Biochemist: A lone tryptophan stands among the loops of this site on a Dictyoglomus phosphoesterase. The target's sequence is: MVKIGVISDTHLPSRFPYLPQVIVEKLQGVNLIIHAGDWEDIFFLPELQRIAEVVGVHGNMDNFEVKRVLPAKRIITVENVKIGITHGSGAPWGIKERVRNVFEGETLNAIVFGHTHKAVIEWENNILFFNPGSPTDKFFTDKNTIGYLYVDKDKIWGEIVPIEI

The starting design, an 88-residue minibinder, is: SHPRPPNMNADAFEVVTRTFNNYGADDQGLMKKKEAVDHALYAIETLKLSSRITRKQVEDIMALAEGGKMDMETWLTLMDKAFVIINQ

Folding the sequences together gives this model.
């Protein structure tokens, strides 16, 4: 079984001048970290890499350095599960259809996205739509959260965990 | 940066500004007028102020924008008019 830590919309350093320790603590023991965009800046990537391999995409609020070094979308395979990763930039509504269209023609088991800062776990047509929310935002979400995805062979499921920040 | 308009407190200004920058603005820093009502209502709902203003009032305010797109200055000016109503 593979445990994946999933974060998005960290907006550092605007939210905090450093990576909050609670995020680091919650990510301990994961086999992989996904960051679904809106890092703002890349400075904390090495801290995440000390925990596990990091797979990241950029979002609409990312600075030039992040956009230069990270792609707009990724597809990864974990055991027998294919995961699409994209930020979902645009209006805060209609995001499931928008991220599905990013991967039109692909066969995926899950789509990981962000952007709205609101956590989502929803199954639609055998695809898991997963938004970890934002661990740092104080305005566009009622709860600060981190996500976990679990992969066992051909099965995937998710969990949203609130944090105190 | 833009100065905070007179009818928004700091939290309102942050939400209104971030709504434009994070959700509404295109790559040219312009928001489509056709989407402005929905973005305004999203910001107002985020601030828990939806009971203070109607969709029709927001529509009438956003109709004051000239052209098919608006910049941050126009967005802040029109949202400040919405906050005149909200604060009553």
């Amino acid at each position: 079984m593979v445990k994946i830590g999933v974060i998005s919309d960290t907006h550092l350093p605007s939210r905090f001048p450093y990576l909050p320790q609670v995020i680091v603590e919650k990510l301990q023991g994961v086999n992989l970290i996904i960051h679904a965009g809106d890092w703002e800046d890349i400075f904390f990537l090495p801290e995440l890499q000390r925990i596990a391999e990091v797979v990241g995409v950029h979002g609409n609020m990312d600075n030039f350095e992040v956009k230069r070094v990270l792609p707009a979308k990724r597809i990864i395979t974990v055991e027998n599960v294919k995961i699409g990763i994209t930020h979902g930039s645009g209006a805060p509504w209609g995001i499931k259809e928008r991220v599905r269209n990013v991967f039109e023609g692909e066969t995926l088991n899950a789509i990981v996205f962000g952007h709205t800062h609101k956590a989502v776990i929803e199954w639609e047509n055998n695809i898991l739509f997963f938004n970890p929310g934002s661990p740092t935002d104080k305005f566009f979400t009622d709860k600060n959260t981190i996500g976990y995805l679990y992969v066992d062979k051909d099965k995937i499921w998710g969990e949203i965990v609130p944090i105190e920040i | 940066s833009h100065p905070r308009p007179p009818n928004m407190n700091a939290d309102a200004f942050e939400v209104v500004t971030r709504t434009f920058n994070n959700y509404g603005a295109d790559d040219q820093g312009l928001m489509k007028k056709k989407e402005a009502v929905d973005h305004a209502l999203y910001a107002i709902e985020t601030l828990k102020l939806s009971s203070r203003i109607t969709r029709k009032q927001v529509e009438d305010i956003m109709a004051l924008a000239e052209g098919g797109k608006m910049d941050m200055e126009t967005w802040l000016t029109l949202m400040d008019k919405a906050f005149v109503i909200i604060n009553q």

How do they meet?

Structural biologist: Every structure and every effect on binding here comes from computation, not experiment. The binder's first helix lies against target F139, F140 and M61, while its second covers target A91, P92 and W93 and also reaches F140.

Biochemist: Is the mutant with P3→L and H39→F better, worse or the same as the start?

Structural biologist: Predicted to be far better, so it becomes the running best. On the second helix, F39 meets target A91 and W93 as histidine did, with a more hydrophobic ring. Loop position 3 has no lasting target contact either way. Neither edit can be credited alone.

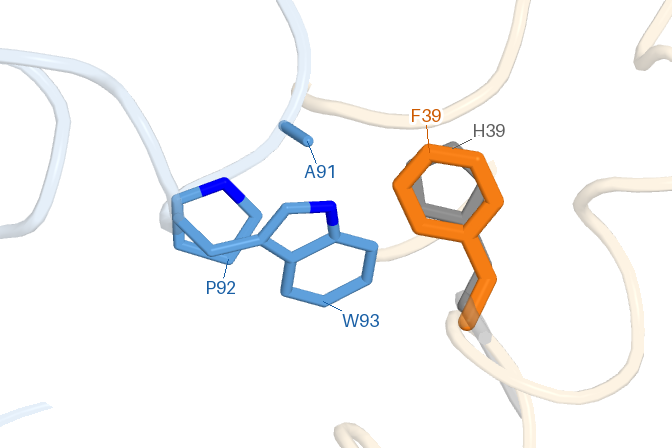
H39→F, with the old side chain gray, the new one orange, and target A91, P92 and W93 blue. Dashes in these pictures mark polar contacts in a single prediction; only those that persist from model to model count as bonds in the text.

Biochemist: What happens with E14→K and F39→M?

Structural biologist: Predicted binding deteriorates. On the first helix, K14 still touches target F139 but loses glutamate's salt bridge to target R15, a plausible cost of reversing the charge. M39 keeps the ring's partners and adds target P92.

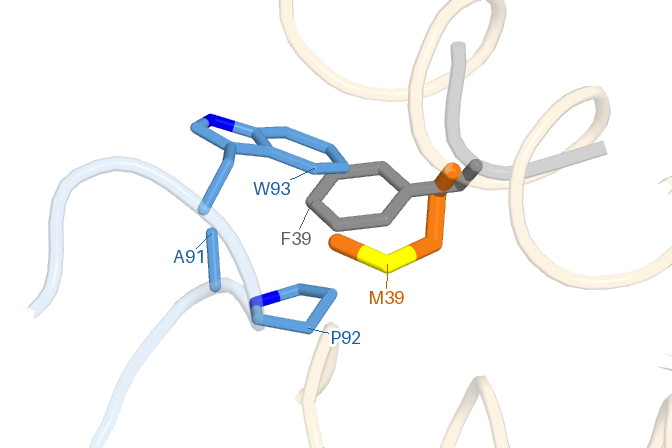
F39→M beside target A91, P92 and W93.

Biochemist: Does F39→E with Y42→F improve binding, or is it a liability?

Structural biologist: A large predicted liability, with no reliable placement of the binder. F39 and its helix neighbour Y42 had covered target A91, P92, W93 and F140, a nonpolar surface that may tolerate charge poorly.

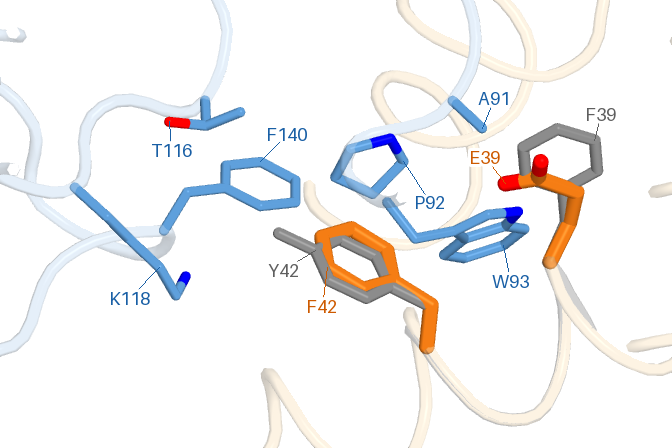
Y42→F and F39→E laid onto the earlier pose, with target A91, P92, W93, T116, K118 and F140.

Biochemist: Were the binder to carry E14→L and V15→M, how would it fare?

Structural biologist: Likely far worse than the running best. L14 stays against target F139 but cannot pair with target R15. M15 keeps valine's contacts with target F139 and F140. Salt bridges from binder D11 to target K138 and binder R18 to target D137 also go, suggesting a wider loss of charge pairing.

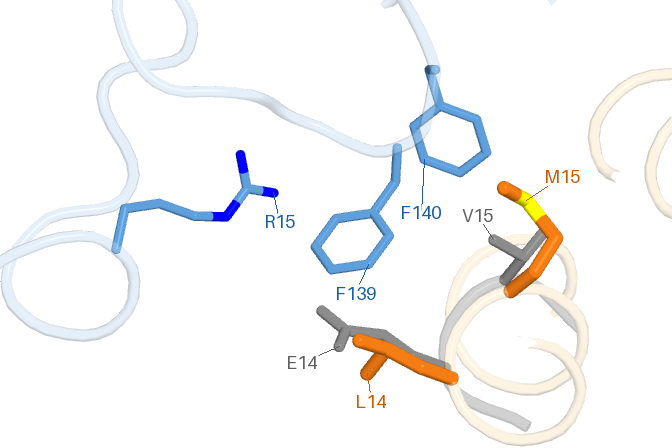
V15→M and E14→L near target R15, F139 and F140.

Biochemist: Would Y23→K and Y42→L be worth keeping?

Structural biologist: No, predicted binding declines sharply, and the pose becomes uncertain. Y23, on the first helix, had nestled among target G90, A91, P92, H115 and F140, hydrogen-bonding to the H115 backbone. Removing both tyrosines probably leaves that region poorly filled.

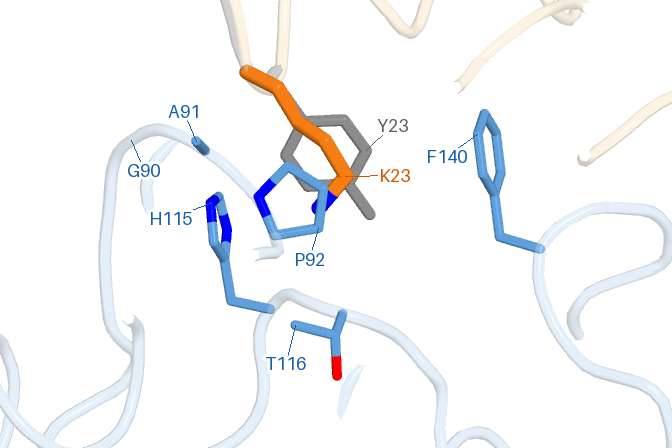
Y23→K laid onto the earlier pose, among target G90, A91, P92, H115, T116 and F140.

Biochemist: Is R18→K with T46→F better, worse or the same?

Structural biologist: Far worse, by prediction. K18 still touches target F140, but loses the bridge to target D137 and sits near the target's positive R15, which may repel it. On the second helix, F46 reaches only target F140, whereas threonine also met F139.

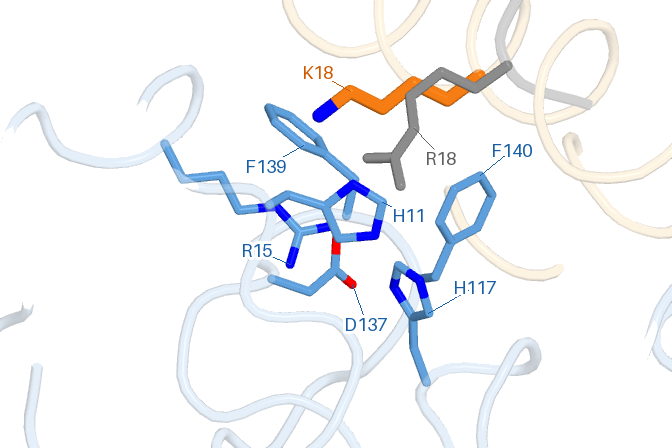
R18→K with target R15, D137 and F140 among its neighbours.

Biochemist: What happens when the binder carries V15→L and D38→F?

Structural biologist: Modelled binding deteriorates greatly. The pose shifts: binder position 38, on the second helix, leaves target W93 for P92, H115, T116 and F140, while L15 loses hold of target F139 and F140. The new ring's contacts may come at the first helix's expense.

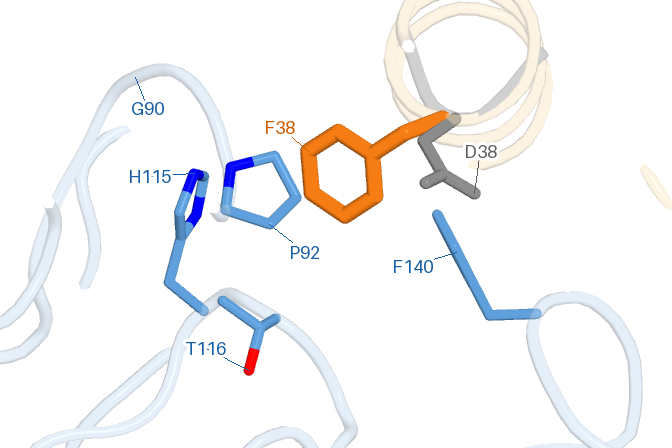
D38→F, with the old binder laid onto the new pose, near target G90, P92, H115, T116 and F140.

Biochemist: Do E14→K and N21→T help or hurt?

Structural biologist: They hurt predicted binding. K14 keeps target F139 but again forfeits R15, and the bridges to target K138 and D137 disappear. Binder position 21 only grazes the target near N60, before and after, so the charge reversal seems the likelier cause.

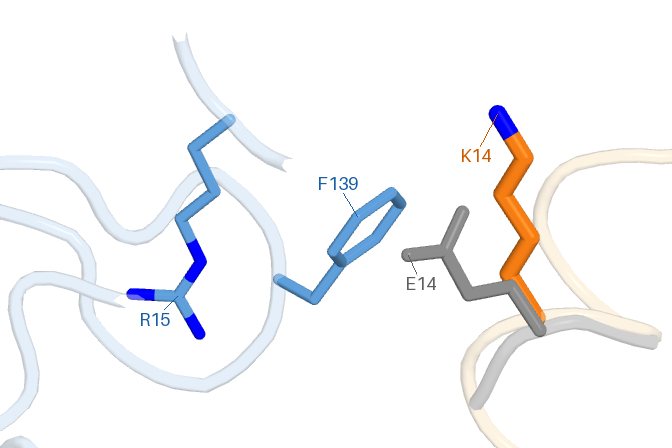
E14→K beside target R15 and F139.

Biochemist: How would a mutant with D11→I and E14→D fare?

Structural biologist: Likely worse than the running best. I11 gives up both the bridge to target K138 and the contact with F139. D14 stays negative and touches target F139, yet misses R15, perhaps because aspartate is too short.

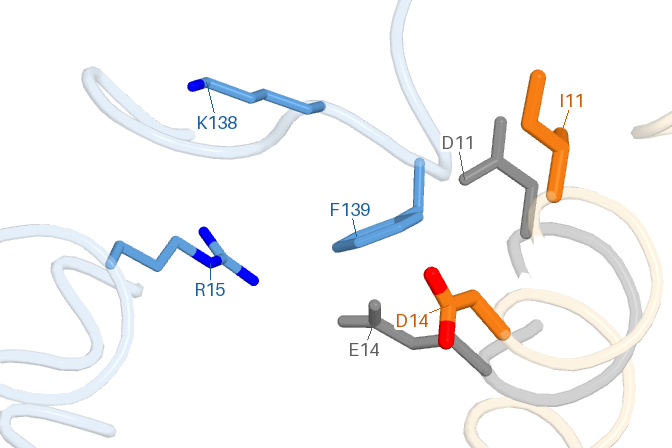
E14→D and D11→I near target R15, K138 and F139.

Biochemist: If N21→M and Y42→H were adopted, would they be worth keeping?

Structural biologist: No, computed binding falls steeply. M21 gains a firmer contact with target M61, but H42 retains only target P92, losing W93 and F140. The smaller, more polar ring apparently cannot span that patch.

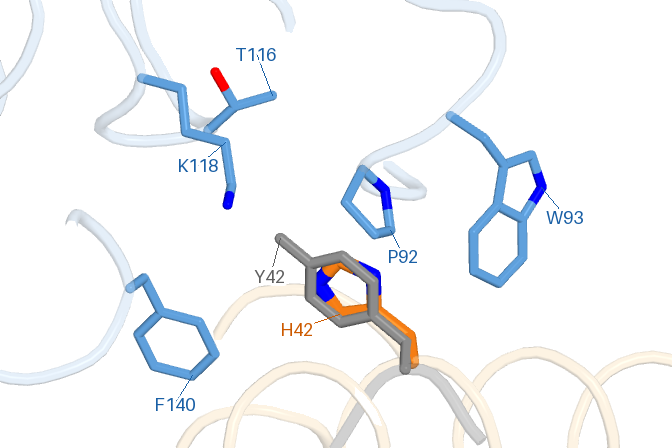
Y42→H with target P92, W93, T116, K118 and F140.

Biochemist: Is F39→R with Y42→R better, worse or the same?

Structural biologist: Predicted to be far worse, with no dependable pose. Flexible, charged chains replace the rings that lay over target A91, P92, W93 and F140, presumably a poor match for those nonpolar groups.

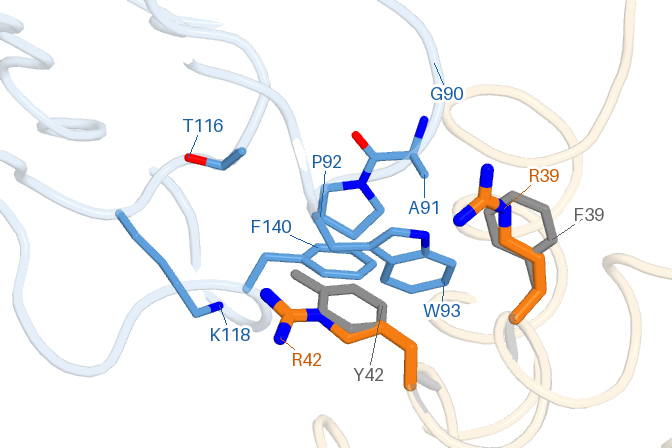
Y42→R and F39→R laid onto the earlier pose, near target A91, P92, W93, K118 and F140.

Biochemist: What happens with E14→K and F39→Y?

Structural biologist: Binding is expected to deteriorate badly. K14 touches target F139, but the bridges to target R15, K138 and D137 are gone. Y39 keeps target A91 and W93, so the contacts don't explain why this falls further than the earlier K14 mutants.

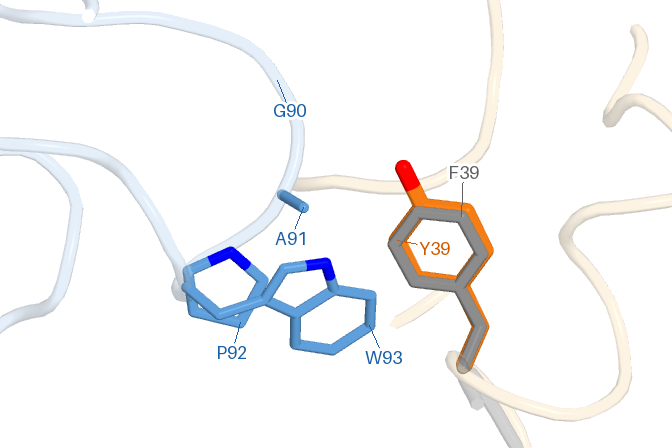
F39→Y beside target G90, A91, P92 and W93.

Biochemist: Is F39→H with G68→D an improvement or a liability?

Structural biologist: Neither; it's about neutral in the prediction, and the running best stands. H39 meets target A91 and W93 just as phenylalanine does, and loop position 68 makes no stable target contact. Restoring histidine with little change casts doubt on F39 as the source of the earlier gain, though D68 could be compensating.

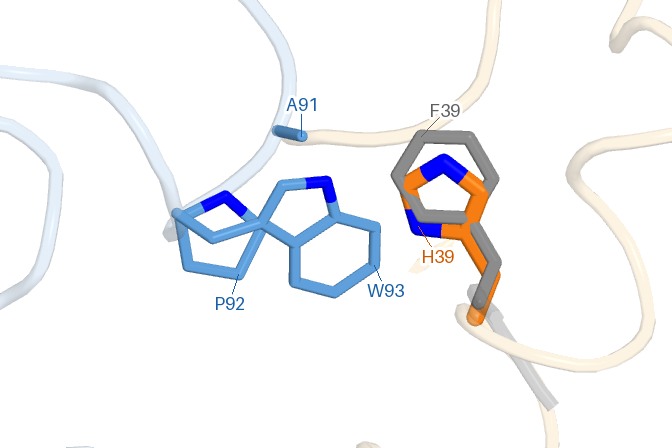
F39→H beside target A91, P92 and W93.

Biochemist: Were the binder to carry R18→F and Y23→F, how would it fare?

Structural biologist: Likely better, and both edits join the running best. F18 trades the bridge to target D137 for contacts with target H11, M61 and H117, keeping F140. F23 stays in its pocket, exchanging target G90 for T116. It loses tyrosine's hydrogen bond to the target's H115 backbone, but binder N22 now supplies one. Broader packing may outweigh the lost bridge, although neither edit is isolated.

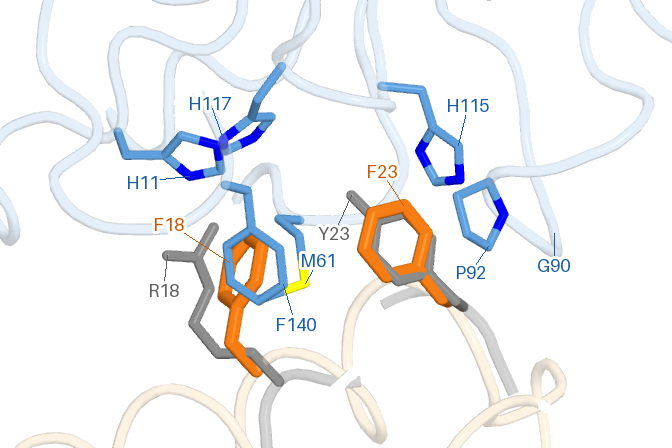
Y23→F and R18→F among target H11, M61, G90, P92, H115, H117 and F140.

Biochemist: On that background, would V15→T and N22→L be worth keeping?

Structural biologist: No, predicted binding declines. The more polar T15 only brushes target F139 and F140. L22 keeps its backbone hydrogen bond to target N60 and adds contacts with H117 and F140, but cannot make asparagine's side-chain bonds to target N60 and H115. Either loss could matter.

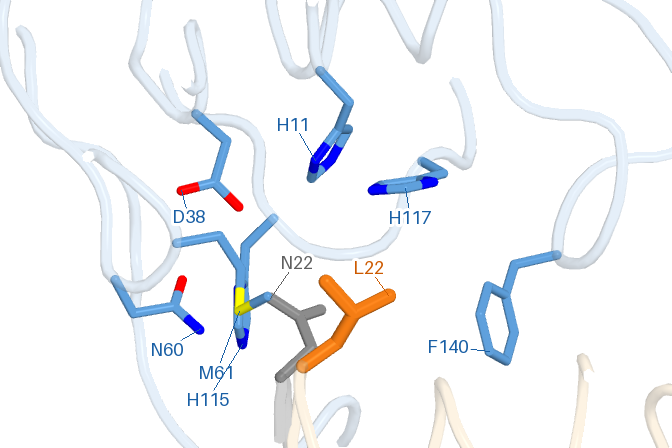
N22→L among target N60, M61, H115, H117 and F140.

Biochemist: Is V15→A with F23→E better, worse or the same?

Structural biologist: Far worse in the prediction, which finds no convincing arrangement. Alanine offers less surface to target F139 and F140, and glutamate would probably bury a charge where the ring met target A91, P92, H115, T116 and F140.

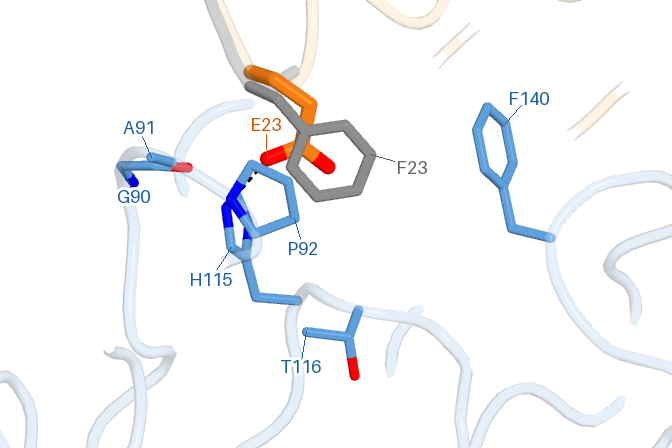
F23→E laid onto the earlier pose, among target G90, A91, P92, H115, T116 and F140.

Biochemist: What happens with E14→R and F18→L?

Structural biologist: Modelled binding deteriorates. R14 keeps target F139 but cannot form the salt bridge with target R15. L18 holds target F140 while losing H11, M61 and H117, suggesting that leucine lacks the ring's reach.

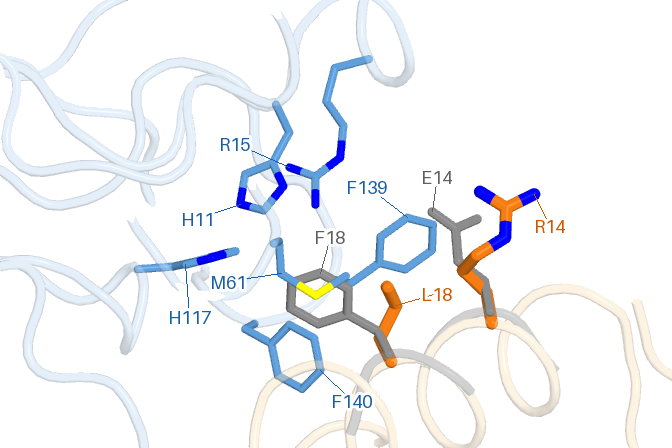
F18→L and E14→R near target H11, R15, M61, H117, F139 and F140.

Biochemist: Which design comes out best overall?

Structural biologist: The one carrying P3→L, H39→F, R18→F and Y23→F, predicted to bind far better than the start, with a confidently modelled interface. Its sequence is: SHLRPPNMNADAFEVVTFTFNNFGADDQGLMKKKEAVDFALYAIETLKLSSRITRKQVEDIMALAEGGKMDMETWLTLMDKAFVIINQ

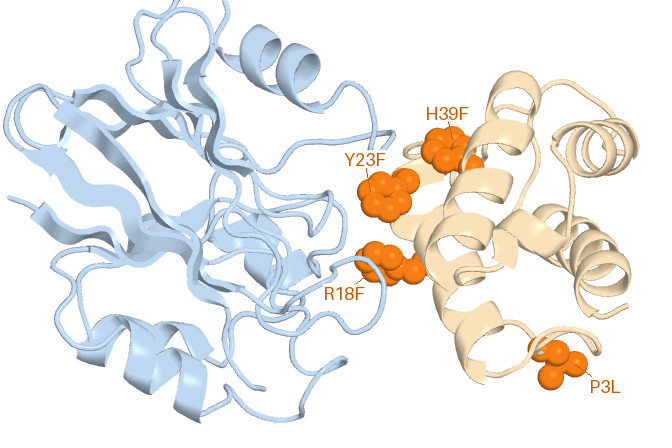
The whole final complex, with the target pale blue, the binder pale orange, and side chains that differ from the start as orange spheres.

Biochemist: So what does this target want from a binder?

Structural biologist: The predictions favor an aromatic centre with polar partners around it, though paired edits make each position's role an inference. Phenylalanines at binder positions 18 and 23 flank target F140, and binder Y42 spans target P92, W93 and F140. Binder position 39 suits phenylalanine or, apparently, histidine against target A91 and W93. Compact V15 and T46 fit beside target F139 and F140. Binder N22 supplies hydrogen bonds to target N60 and H115, while acidic D11 and E14 pair with target K138 and R15.

The predictions disfavor mutants that replace binder E14, even with aspartate, add bulk at 15, 38 or 46, or shrink the ring at 42. Above all, they argue against charged side chains at 23, 39 and 42, since every mutant carrying one loses a reliable pose.